# Shaping a nanobody against a DUF4325 protein

The target is a DUF4325 domain-containing protein from Nitrospinota: MKIKLAEVIGEQLASIDDGKKLFDLLMPVMKEKQNAVLDLSGVKTLLTPFLHGGIGPLFDFYDKGMIMARLSIANASAEQLKKINEYIDNTDRRDTQSTHREIMEDLFDEDDLNDLGM

The starting binder is a nanobody of 115 residues: QVQLQESGGGLVQAGGSLRLSCAASGSISDDVFWTWYRQAPGKQREWVATMEPGGILDYASSVEGRFTLSRDNAKNTVYLQMNSLKPEDTAVYYCNLETDEDHYWGQGTQVTVSS

Here is the predicted structure of the unmutated complex.
Amino acid sequence: MKIKLAEVIGEQLASIDDGKKLFDLLMPVMKEKQNAVLDLSGVKTLLTPFLHGGIGPLFDFYDKGMIMARLSIANASAEQLKKINEYIDNTDRRDTQSTHREIMEDLFDEDDLNDLGM
Amino acid sequence: QVQLQESGGGLVQAGGSLRLSCAASGSISDDVFWTWYRQAPGKQREWVATMEPGGILDYASSVEGRFTLSRDNAKNTVYLQMNSLKPEDTAVYYCNLETDEDHYWGQGTQVTVSS
């Protein structure tokens, strides 16, 4: 599925609210294990609040590996691509830290966790 | 329930400086995006600069090196220090505050740079 951001959302991708429009398009794609291409043709402004609204909430449901496997970027400038990559890396780093206890629970089976009183 | 009030606009000669303020009334979280936009008559609104959560600063290429964002958390106020002003910086400057739940705009402050 190819999403032309400038046509579907706008040329100035600056707000969390505009980002939520992107999230609403991406969530069905992720649920159906489909691929999405974000086409940045015609995009004049790409800001972190937009990425926070559109890509950030995907980390509540999927890890970086799955997001990067399903999501590709087309026609982005080097600065736009850098901003997207930095956002994803920073957000993944934050999620990894917040789920550190969950990682430890995955190392133990449920019977061991129950025996430990967890 | 949050109200934004810009101040510090005015008339200045090219090469001069102004400091814009955007004060928020009411309770705001630390996880907010503060953005300055500007709009000249008959033109599209243009992004100027954004302060992200955690204090990360981002600037439009047209103002980078000349404009500086800063914040006073005790006053719930963001500042835009504008140096080396050019006639093309003439516009109404708008403050914007955005959270996951809310989106607020100020009324705007006029900046006019004479040649």
């Amino acid at each position: 599925m190819k999403i032309k951001l400038a046509e579907v959302i706008g040329e100035q991708l600056a707000s969390i609210d505009d980002g939520k429009k992107l999230f609403d398009l991406l969530m069905p794609v992720m649920k159906e294990k489909q691929n999405a291409v974000l086409d940045l043709s015609g995009v004049k402004t790409l800001l972190t609040p937009f990425l926070h609204g559109g890509i950030g909430p995907l980390f509540d449901f999927y890890d970086k590996g799955m997001i990067m496997a399903r999501l590709s970027i087309a026609n982005a400038s080097a600065e736009q691509l850098k901003k997207i990559n930095e956002y994803i890396d920073n957000t993944d780093r934050r999620d990894t830290q917040s789920t550190h206890r969950e990682i430890m629970e995955d190392l133990f089976d449920e019977d061991d966790l129950n025996d430990l009183g967890m | 329930q949050v109200q934004l009030q810009e101040s510090g606009g005015g008339l200045v000669q090219a090469g001069g400086s102004l400091r814009l303020s955007c004060a928020a009334s009411g309770s705001i979280s630390d996880d907010v995006f503060w953005t300055w936009y500007r709009q000249a008559p008959g033109k599209q609104r243009e992004w100027v600069a954004t302060m992200e959560p955690g204090g990360i600063l981002d600037y439009a290429s047209s103002v980078e090196g000349r404009f500086t964002l800063s914040r006073d958390n005790a006053k719930n106020t963001v500042y835009l220090q504008m140096n080396s002003l050019k006639p093309e910086d003439t516009a109404v400057y708008y403050c914007n505050l955005e959270t996951d739940e809310d989106h607020y705009w100020g009324q705007g402050t006029q900046v006019t740079v004479s040649s």

All structures and binding outcomes here are computed by a model, not measured. Residues are numbered sequentially along each chain, without an antibody numbering scheme.

The site combines helical target residues, including Ile16, Asp17, Lys20, Thr48, Pro49, His52 and Lys83, with loop residues such as Ser15 and Leu47. The nanobody meets it with all three binding loops: Phe33 from CDR1, Glu52 and Asp58 from CDR2, and Glu98 and Asp100 from CDR3. Its framework adds Trp47. Each design is made from the current lead, the best so far, and compared with it.

## Around the salt bridge to target Lys83

Binder Asp58 forms a salt bridge with target Lys83, while binder His103 only grazes target Asp17. Does tyrosine in place of Asp58, together with glutamate in place of His103, leave predicted binding intact?

Result: No, it impairs predicted binding, and the starting design stays the lead. The model cannot place this variant reliably. Tyrosine removes the charge that pairs with the lysine, and glutamate may repel the target's aspartate, so either could be responsible.

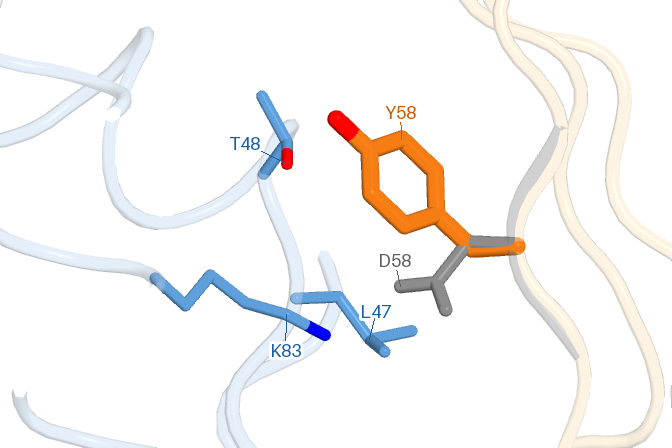
Tyrosine in place of Asp58, overlaid on the earlier pose near target Leu47, Thr48 and Lys83, with the old side chain gray, the new one orange and target residues blue. Each close-up shows one of several predicted models, with close polar atoms joined by dashes; the description keeps to bonds found in a majority of the models.

Does glutamate in place of Asp58, the partner of target Lys83, tend to improve or spoil modelled binding?

Result: It tends to spoil it in the model, and the substitution is dropped. No dependable pose emerges. Glutamate keeps the charge and adds just one methylene group, and the contacts do not explain its cost in this design.

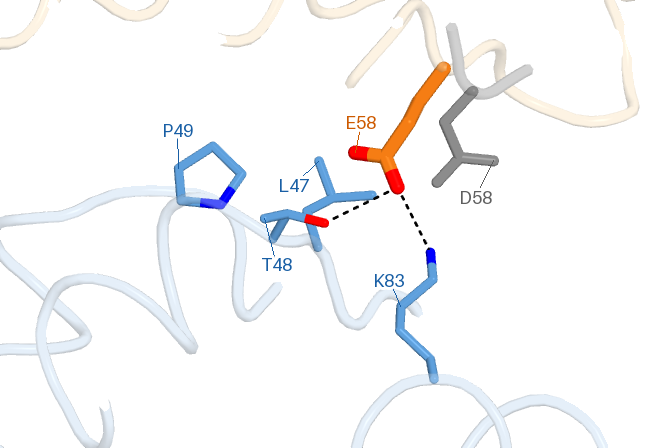
Glutamate in place of Asp58, with target Leu47, Thr48, Pro49 and Lys83.

## CDR1 and CDR2 around target Thr48

Binder Phe33 rests against target Ile16, Thr48, Pro49 and His52, and binder Glu52 touches and hydrogen-bonds to that same threonine. How would tyrosine in place of Phe33, plus leucine in place of Glu52, change engagement with the target?

Result: The pair weakens predicted engagement and is set aside. The binding geometry is uncertain. Leucine's side chain cannot hydrogen-bond, and tyrosine brings a hydroxyl to a largely nonpolar contact, but this design cannot separate the effects.

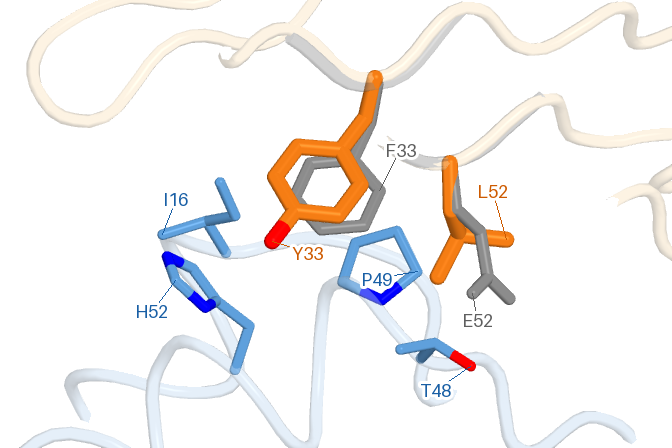
Tyrosine in place of Phe33 and leucine in place of Glu52, overlaid on the earlier pose with target Ile16, Thr48, Pro49 and His52.

Does a variant with only tyrosine in place of Phe33, the ring lying on the patch around target Pro49, lose predicted affinity?

Result: Yes, predicted affinity is lost, so phenylalanine stays. Again the model settles on no clear pose. The added hydroxyl is enough to do harm, perhaps because it lacks room or a hydrogen-bond partner.

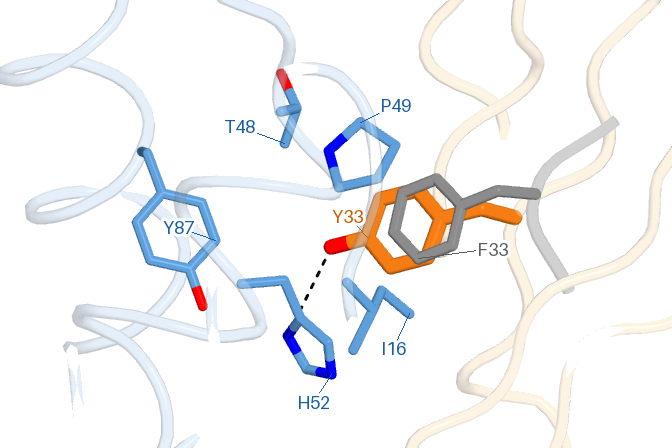
Tyrosine in place of Phe33, with target Ile16, Thr48, Pro49, His52 and Tyr87.

## CDR3 beside target Ile16 and His52

Binder Glu98 lies against target Ser15 and Ile16 and hydrogen-bonds to the backbone of the latter. Could threonine in place of Glu98 give a tighter hold?

Result: No, the computed hold is looser, and the lead is unchanged. There is no trustworthy pose to inspect, but threonine is probably too short to reach the target backbone as glutamate does.

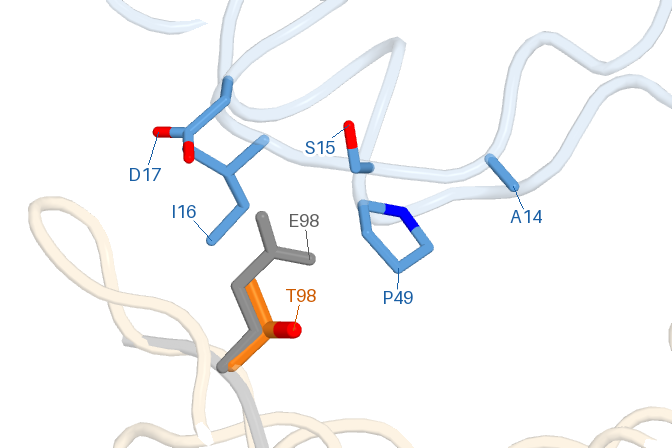
Threonine in place of Glu98, overlaid on the earlier pose with target Ala14, Ser15, Ile16, Asp17 and Pro49.

Binder Thr99 brushes target Ile16. Its neighbor Asp100 hydrogen-bonds to target His52 and, through its own backbone, to target Lys20. Does asparagine in place of Thr99, with leucine in place of Asp100, leave predicted binding intact?

Result: Yes, and it improves predicted binding, so both substitutions enter the current lead. Binder Leu100 keeps the backbone bond and sits against the target histidine, while Asn99 remains a marginal contact. Nonpolar contact with the histidine ring may be worth more than a hydrogen bond from aspartate, which is costly to strip of water. Since the substitutions arrive together, neither can take sole credit.

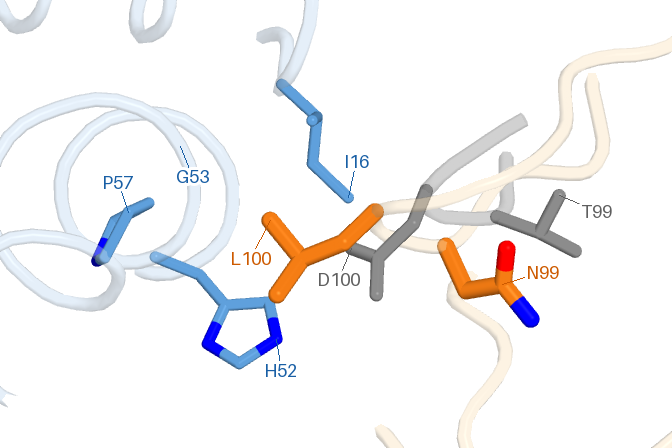
Leucine in place of Asp100 and asparagine in place of Thr99, with target Ile16, His52, Gly53 and Pro57.

## The surface shared by CDR1 and CDR3

Binder Phe33 spans target Ile16, Thr48, Pro49 and His52. Does isoleucine in place of Phe33 tend to improve or spoil modelled binding?

Result: It spoils modelled binding badly and is not kept. The variant has no convincing pose. Being hydrophobic seems insufficient here, possibly because a short, branched side chain cannot cover what a flat ring does.

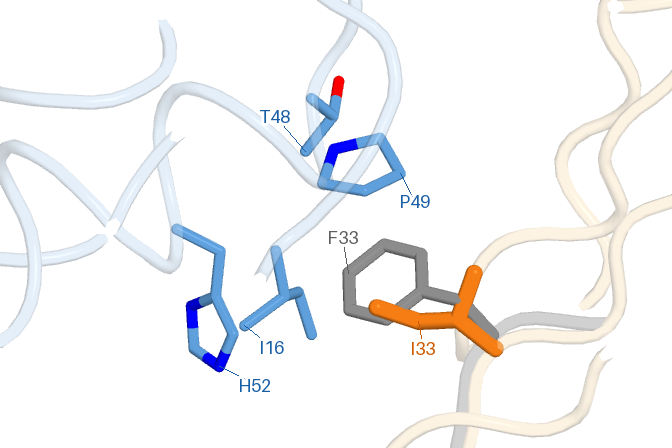
Isoleucine in place of Phe33, overlaid on the earlier pose with target Ile16, Thr48, Pro49 and His52.

In the current lead, Glu98 touches target Ile16 and bonds to its backbone, while sitting near the like charge of target Asp17. How would tryptophan in place of Glu98 change engagement?

Result: It greatly weakens predicted engagement, so glutamate remains. The complex cannot be modelled with confidence. Any relief from charge repulsion is probably outweighed by the bulky ring and the loss of a hydrogen-bond acceptor.

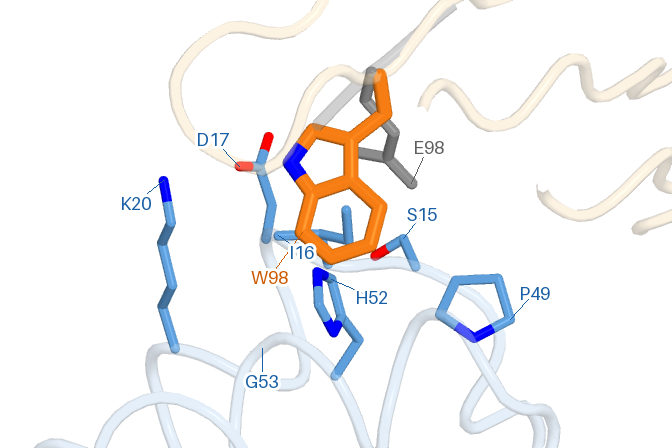
Tryptophan in place of Glu98, overlaid on the earlier pose with target residues including Ser15, Ile16, Asp17 and Lys20.

Binder Leu100 leans on target His52, with its backbone bonded to target Lys20. Does the variant with alanine in place of Leu100 lose predicted affinity?

Result: Yes, a great deal of predicted affinity is lost, and leucine is retained. The pose becomes uncertain. Alanine could make the same backbone bond, which suggests that leucine's larger nonpolar side chain matters in its own right.

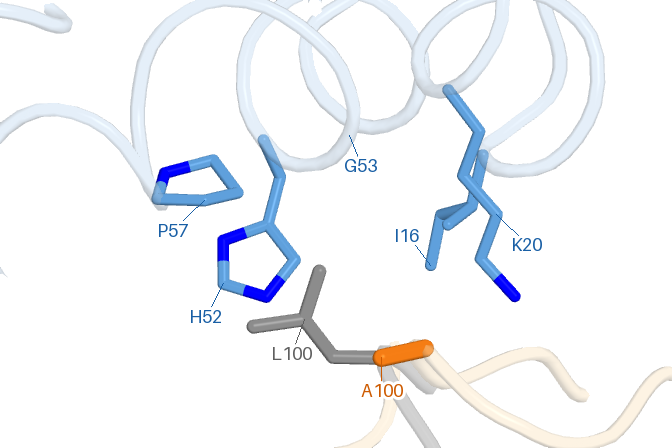
Alanine in place of Leu100, with target Ile16, Lys20, His52, Gly53 and Pro57.

## CDR2 facing target Leu47, Pro49 and Lys83

Binder Asp58 still pairs with target Lys83. With Asn99 and Leu100 now in the binder, could glutamate in place of Asp58 give a tighter hold?

Result: No, the predicted hold stays similar, and the lead keeps aspartate. Glutamate forms the same salt bridge. The revised CDR3 may steady the interface enough to absorb a change that hurts the starting design.

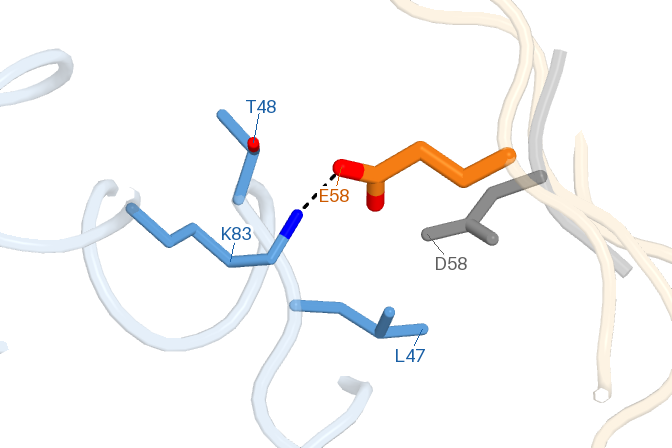
Glutamate in place of Asp58, with target Leu47, Thr48 and Lys83.

Binder Thr50 makes only glancing contact with target Leu47 and Pro49. Does tryptophan in place of Thr50 leave predicted binding intact?

Result: No, it impairs predicted binding and is discarded. Tryptophan presses against target Thr48 and Pro49, and binder Leu100 gains contact with target Pro57. However, binder Glu52 loses both its contact and its hydrogen bond with target Thr48, and the salt bridge to target Lys83 breaks. The large ring seems to push its CDR2 neighbors away from their partners.

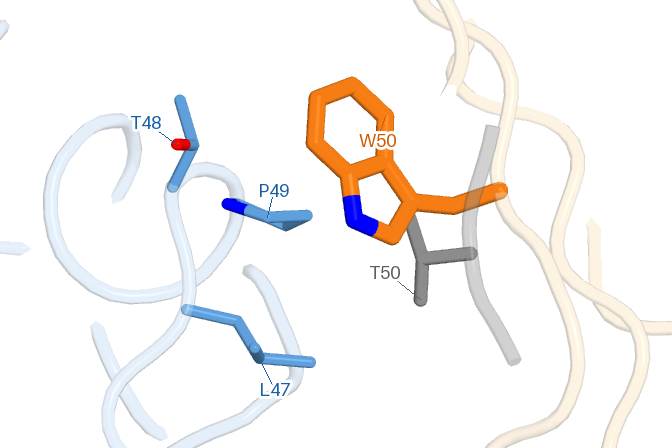
Tryptophan in place of Thr50, with target Leu47, Thr48 and Pro49.

Does leucine in place of Thr50, which scarcely reaches target Leu47 and Pro49, tend to improve or spoil modelled binding?

Result: It improves modelled binding greatly, and this design becomes the current lead. Leucine nestles against both nonpolar target residues. It probably fills space that threonine leaves open, without the disruption that accompanies tryptophan.

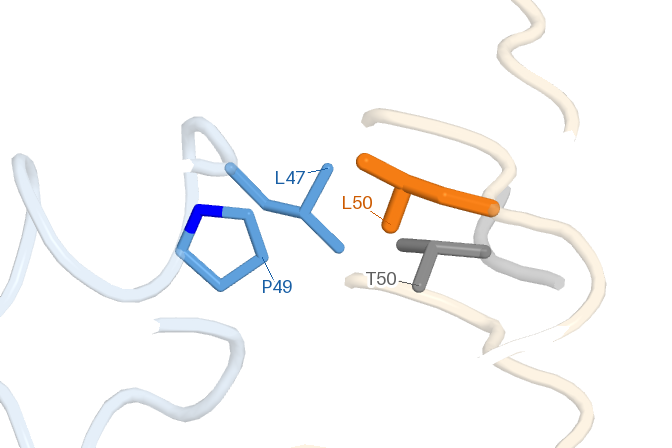
Leucine in place of Thr50, with target Leu47 and Pro49.

Now that the binder carries Leu50, how would glutamate in place of Asp58, still bridged to target Lys83, change engagement?

Result: It leaves predicted engagement about the same, and the lead stands. The salt bridge persists, suggesting that the flexible lysine can meet an acid of either length in this setting.

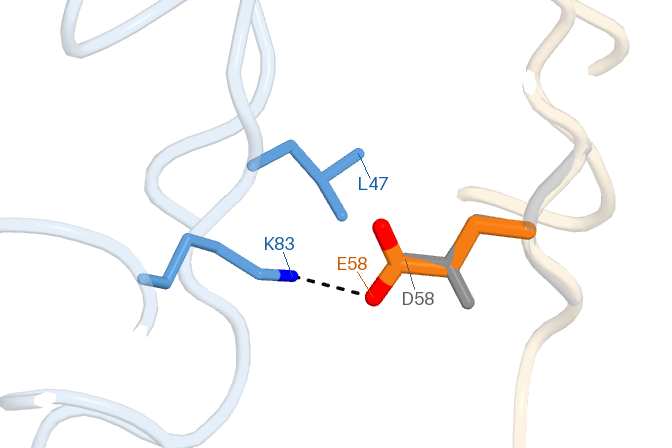
Glutamate in place of Asp58, with target Leu47 and Lys83.

## The CDR3 edge near target Asp17

Binder His103 only skims target Asp17. Does the variant with asparagine in place of His103 lose predicted affinity?

Result: No, it gains predicted affinity and takes over as the current lead. Asparagine hydrogen-bonds to the target aspartate, likely because its amide offers a better-placed donor than the histidine ring. The gain comes even though binder Glu98 now lies close to that same negative charge.

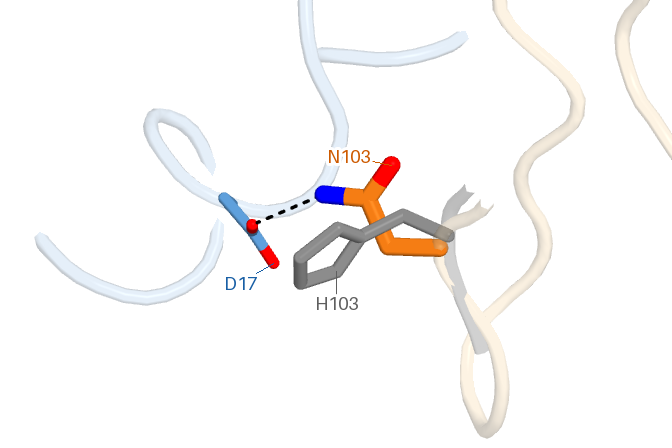
Asparagine in place of His103, with target Asp17.

## CDR1 over target Pro49

Binder Phe33 continues to cover target Ile16, Thr48, Pro49 and His52. Could leucine in place of Phe33 give a tighter hold?

Result: No, the computed hold is far looser, and the lead is unchanged. Of those target residues, leucine reaches only Ile16 and Pro49, and binder Glu52 loses its hydrogen bond to target Thr48. The ring may both cover the patch and help keep neighboring contacts aligned.

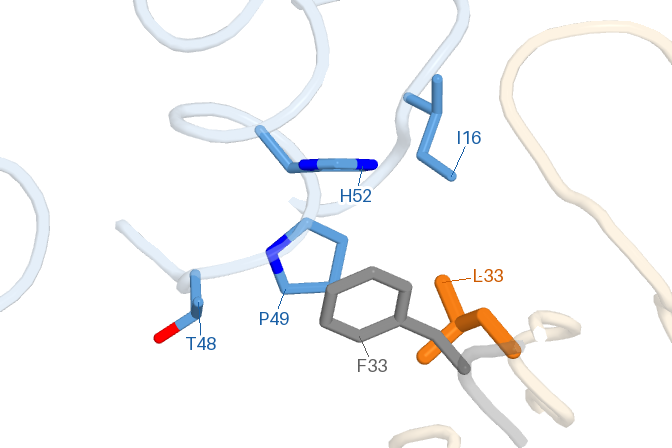
Leucine in place of Phe33, with target Ile16, Thr48, Pro49 and His52.

Does serine in place of Phe33, on that same target patch, leave predicted binding intact?

Result: No, it severely impairs predicted binding, so phenylalanine stays. The nanobody adopts a different pose, in which serine rests only on target Pro49. A small polar side chain apparently cannot anchor the original arrangement.

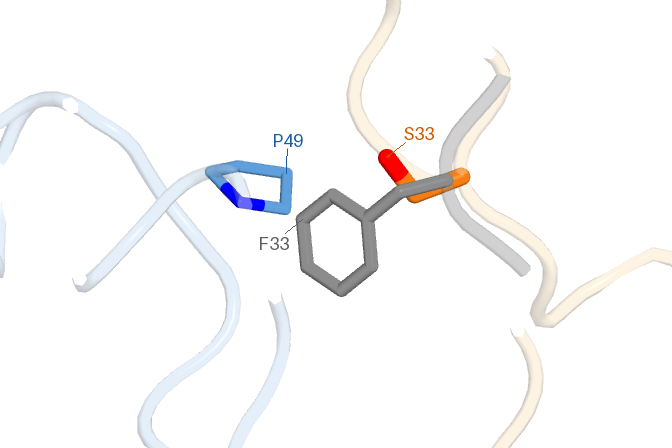
Serine in place of Phe33 beside target Pro49, with the earlier binder overlaid on the variant's pose.

## CDR3 along target Ser15 to Asp17

Binder Asn99 lightly touches target Ile16, and binder Asn103 hydrogen-bonds to target Asp17. Does leucine in place of Asn99, with arginine in place of Asn103, tend to improve or spoil modelled binding?

Result: The pair spoils modelled binding by a wide margin, and neither is kept. Leucine still hardly meets target Ile16, while arginine merely grazes target Ser15 and Asp17, forming no salt bridge despite its positive charge. The lost hydrogen bond is a plausible cause, though leucine could also disturb the loop.

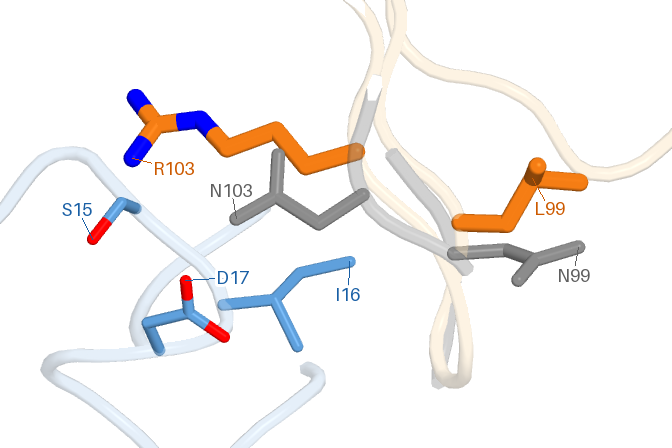
Arginine in place of Asn103 and leucine in place of Asn99, with target Ser15, Ile16 and Asp17.

Binder Glu98 now contacts target Ser15 and Ile16 and bonds to the target backbone at Ile16 and Asp17, close to the latter's negative charge. How would tryptophan in place of Glu98 change engagement in this lead?

Result: It sharply weakens predicted engagement, and the lead stands. No reliable pose is found. As with threonine at this position, the likely problem is the loss of a carboxylate that can reach the target's backbone amides.

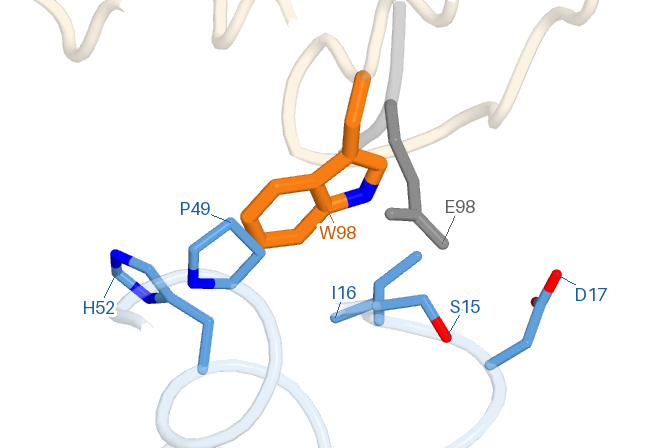
Tryptophan in place of Glu98, with target Ser15, Ile16, Asp17, Pro49 and His52.

## The whole interface

The best design overall is: QVQLQESGGGLVQAGGSLRLSCAASGSISDDVFWTWYRQAPGKQREWVALMEPGGILDYASSVEGRFTLSRDNAKNTVYLQMNSLKPEDTAVYYCNLENLEDNYWGQGTQVTVSS

It carries leucine in place of Thr50, asparagine in place of Thr99, leucine in place of Asp100 and asparagine in place of His103. It is predicted to bind far better than the start, with a confidently modelled interface. The binder's framework also takes part: Tyr37 meets target Ala14, Trp47 lies against target Thr45 and Leu47, and the backbones of binder Arg45 and Trp47 hydrogen-bond to target Gln12.

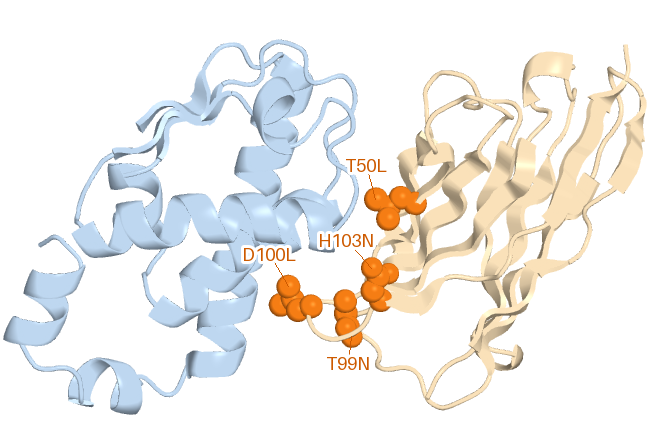
The final complex, with the target pale blue, the binder pale orange and the side chains that differ from the start as orange spheres.

## What this target wants from a binder

The predictions favor well-fitted nonpolar side chains at three binder positions. Phenylalanine at 33 covers target Ile16, Thr48, Pro49 and His52, and outperforms every replacement tried. Leucine at 50 fits against target Leu47 and Pro49. Leucine at 100, introduced alongside asparagine at 99, rests on target His52.

Around these, they favor polar groups with suitable reach: glutamate at binder position 98 for the target backbone at Ile16 and Asp17, asparagine at 103 for target Asp17, and an acid at 58 for target Lys83. Aspartate is the safer acid, since glutamate matches it only in the improved leads. Binder Glu52 supplies a hydrogen bond to target Thr48, though it is never tested alone.

The predictions argue against tyrosine or smaller side chains at binder position 33, tryptophan at 50, threonine or tryptophan at 98, and alanine at 100. Tyrosine at 58 and glutamate or arginine at 103 also look unpromising, although each appears only alongside another substitution.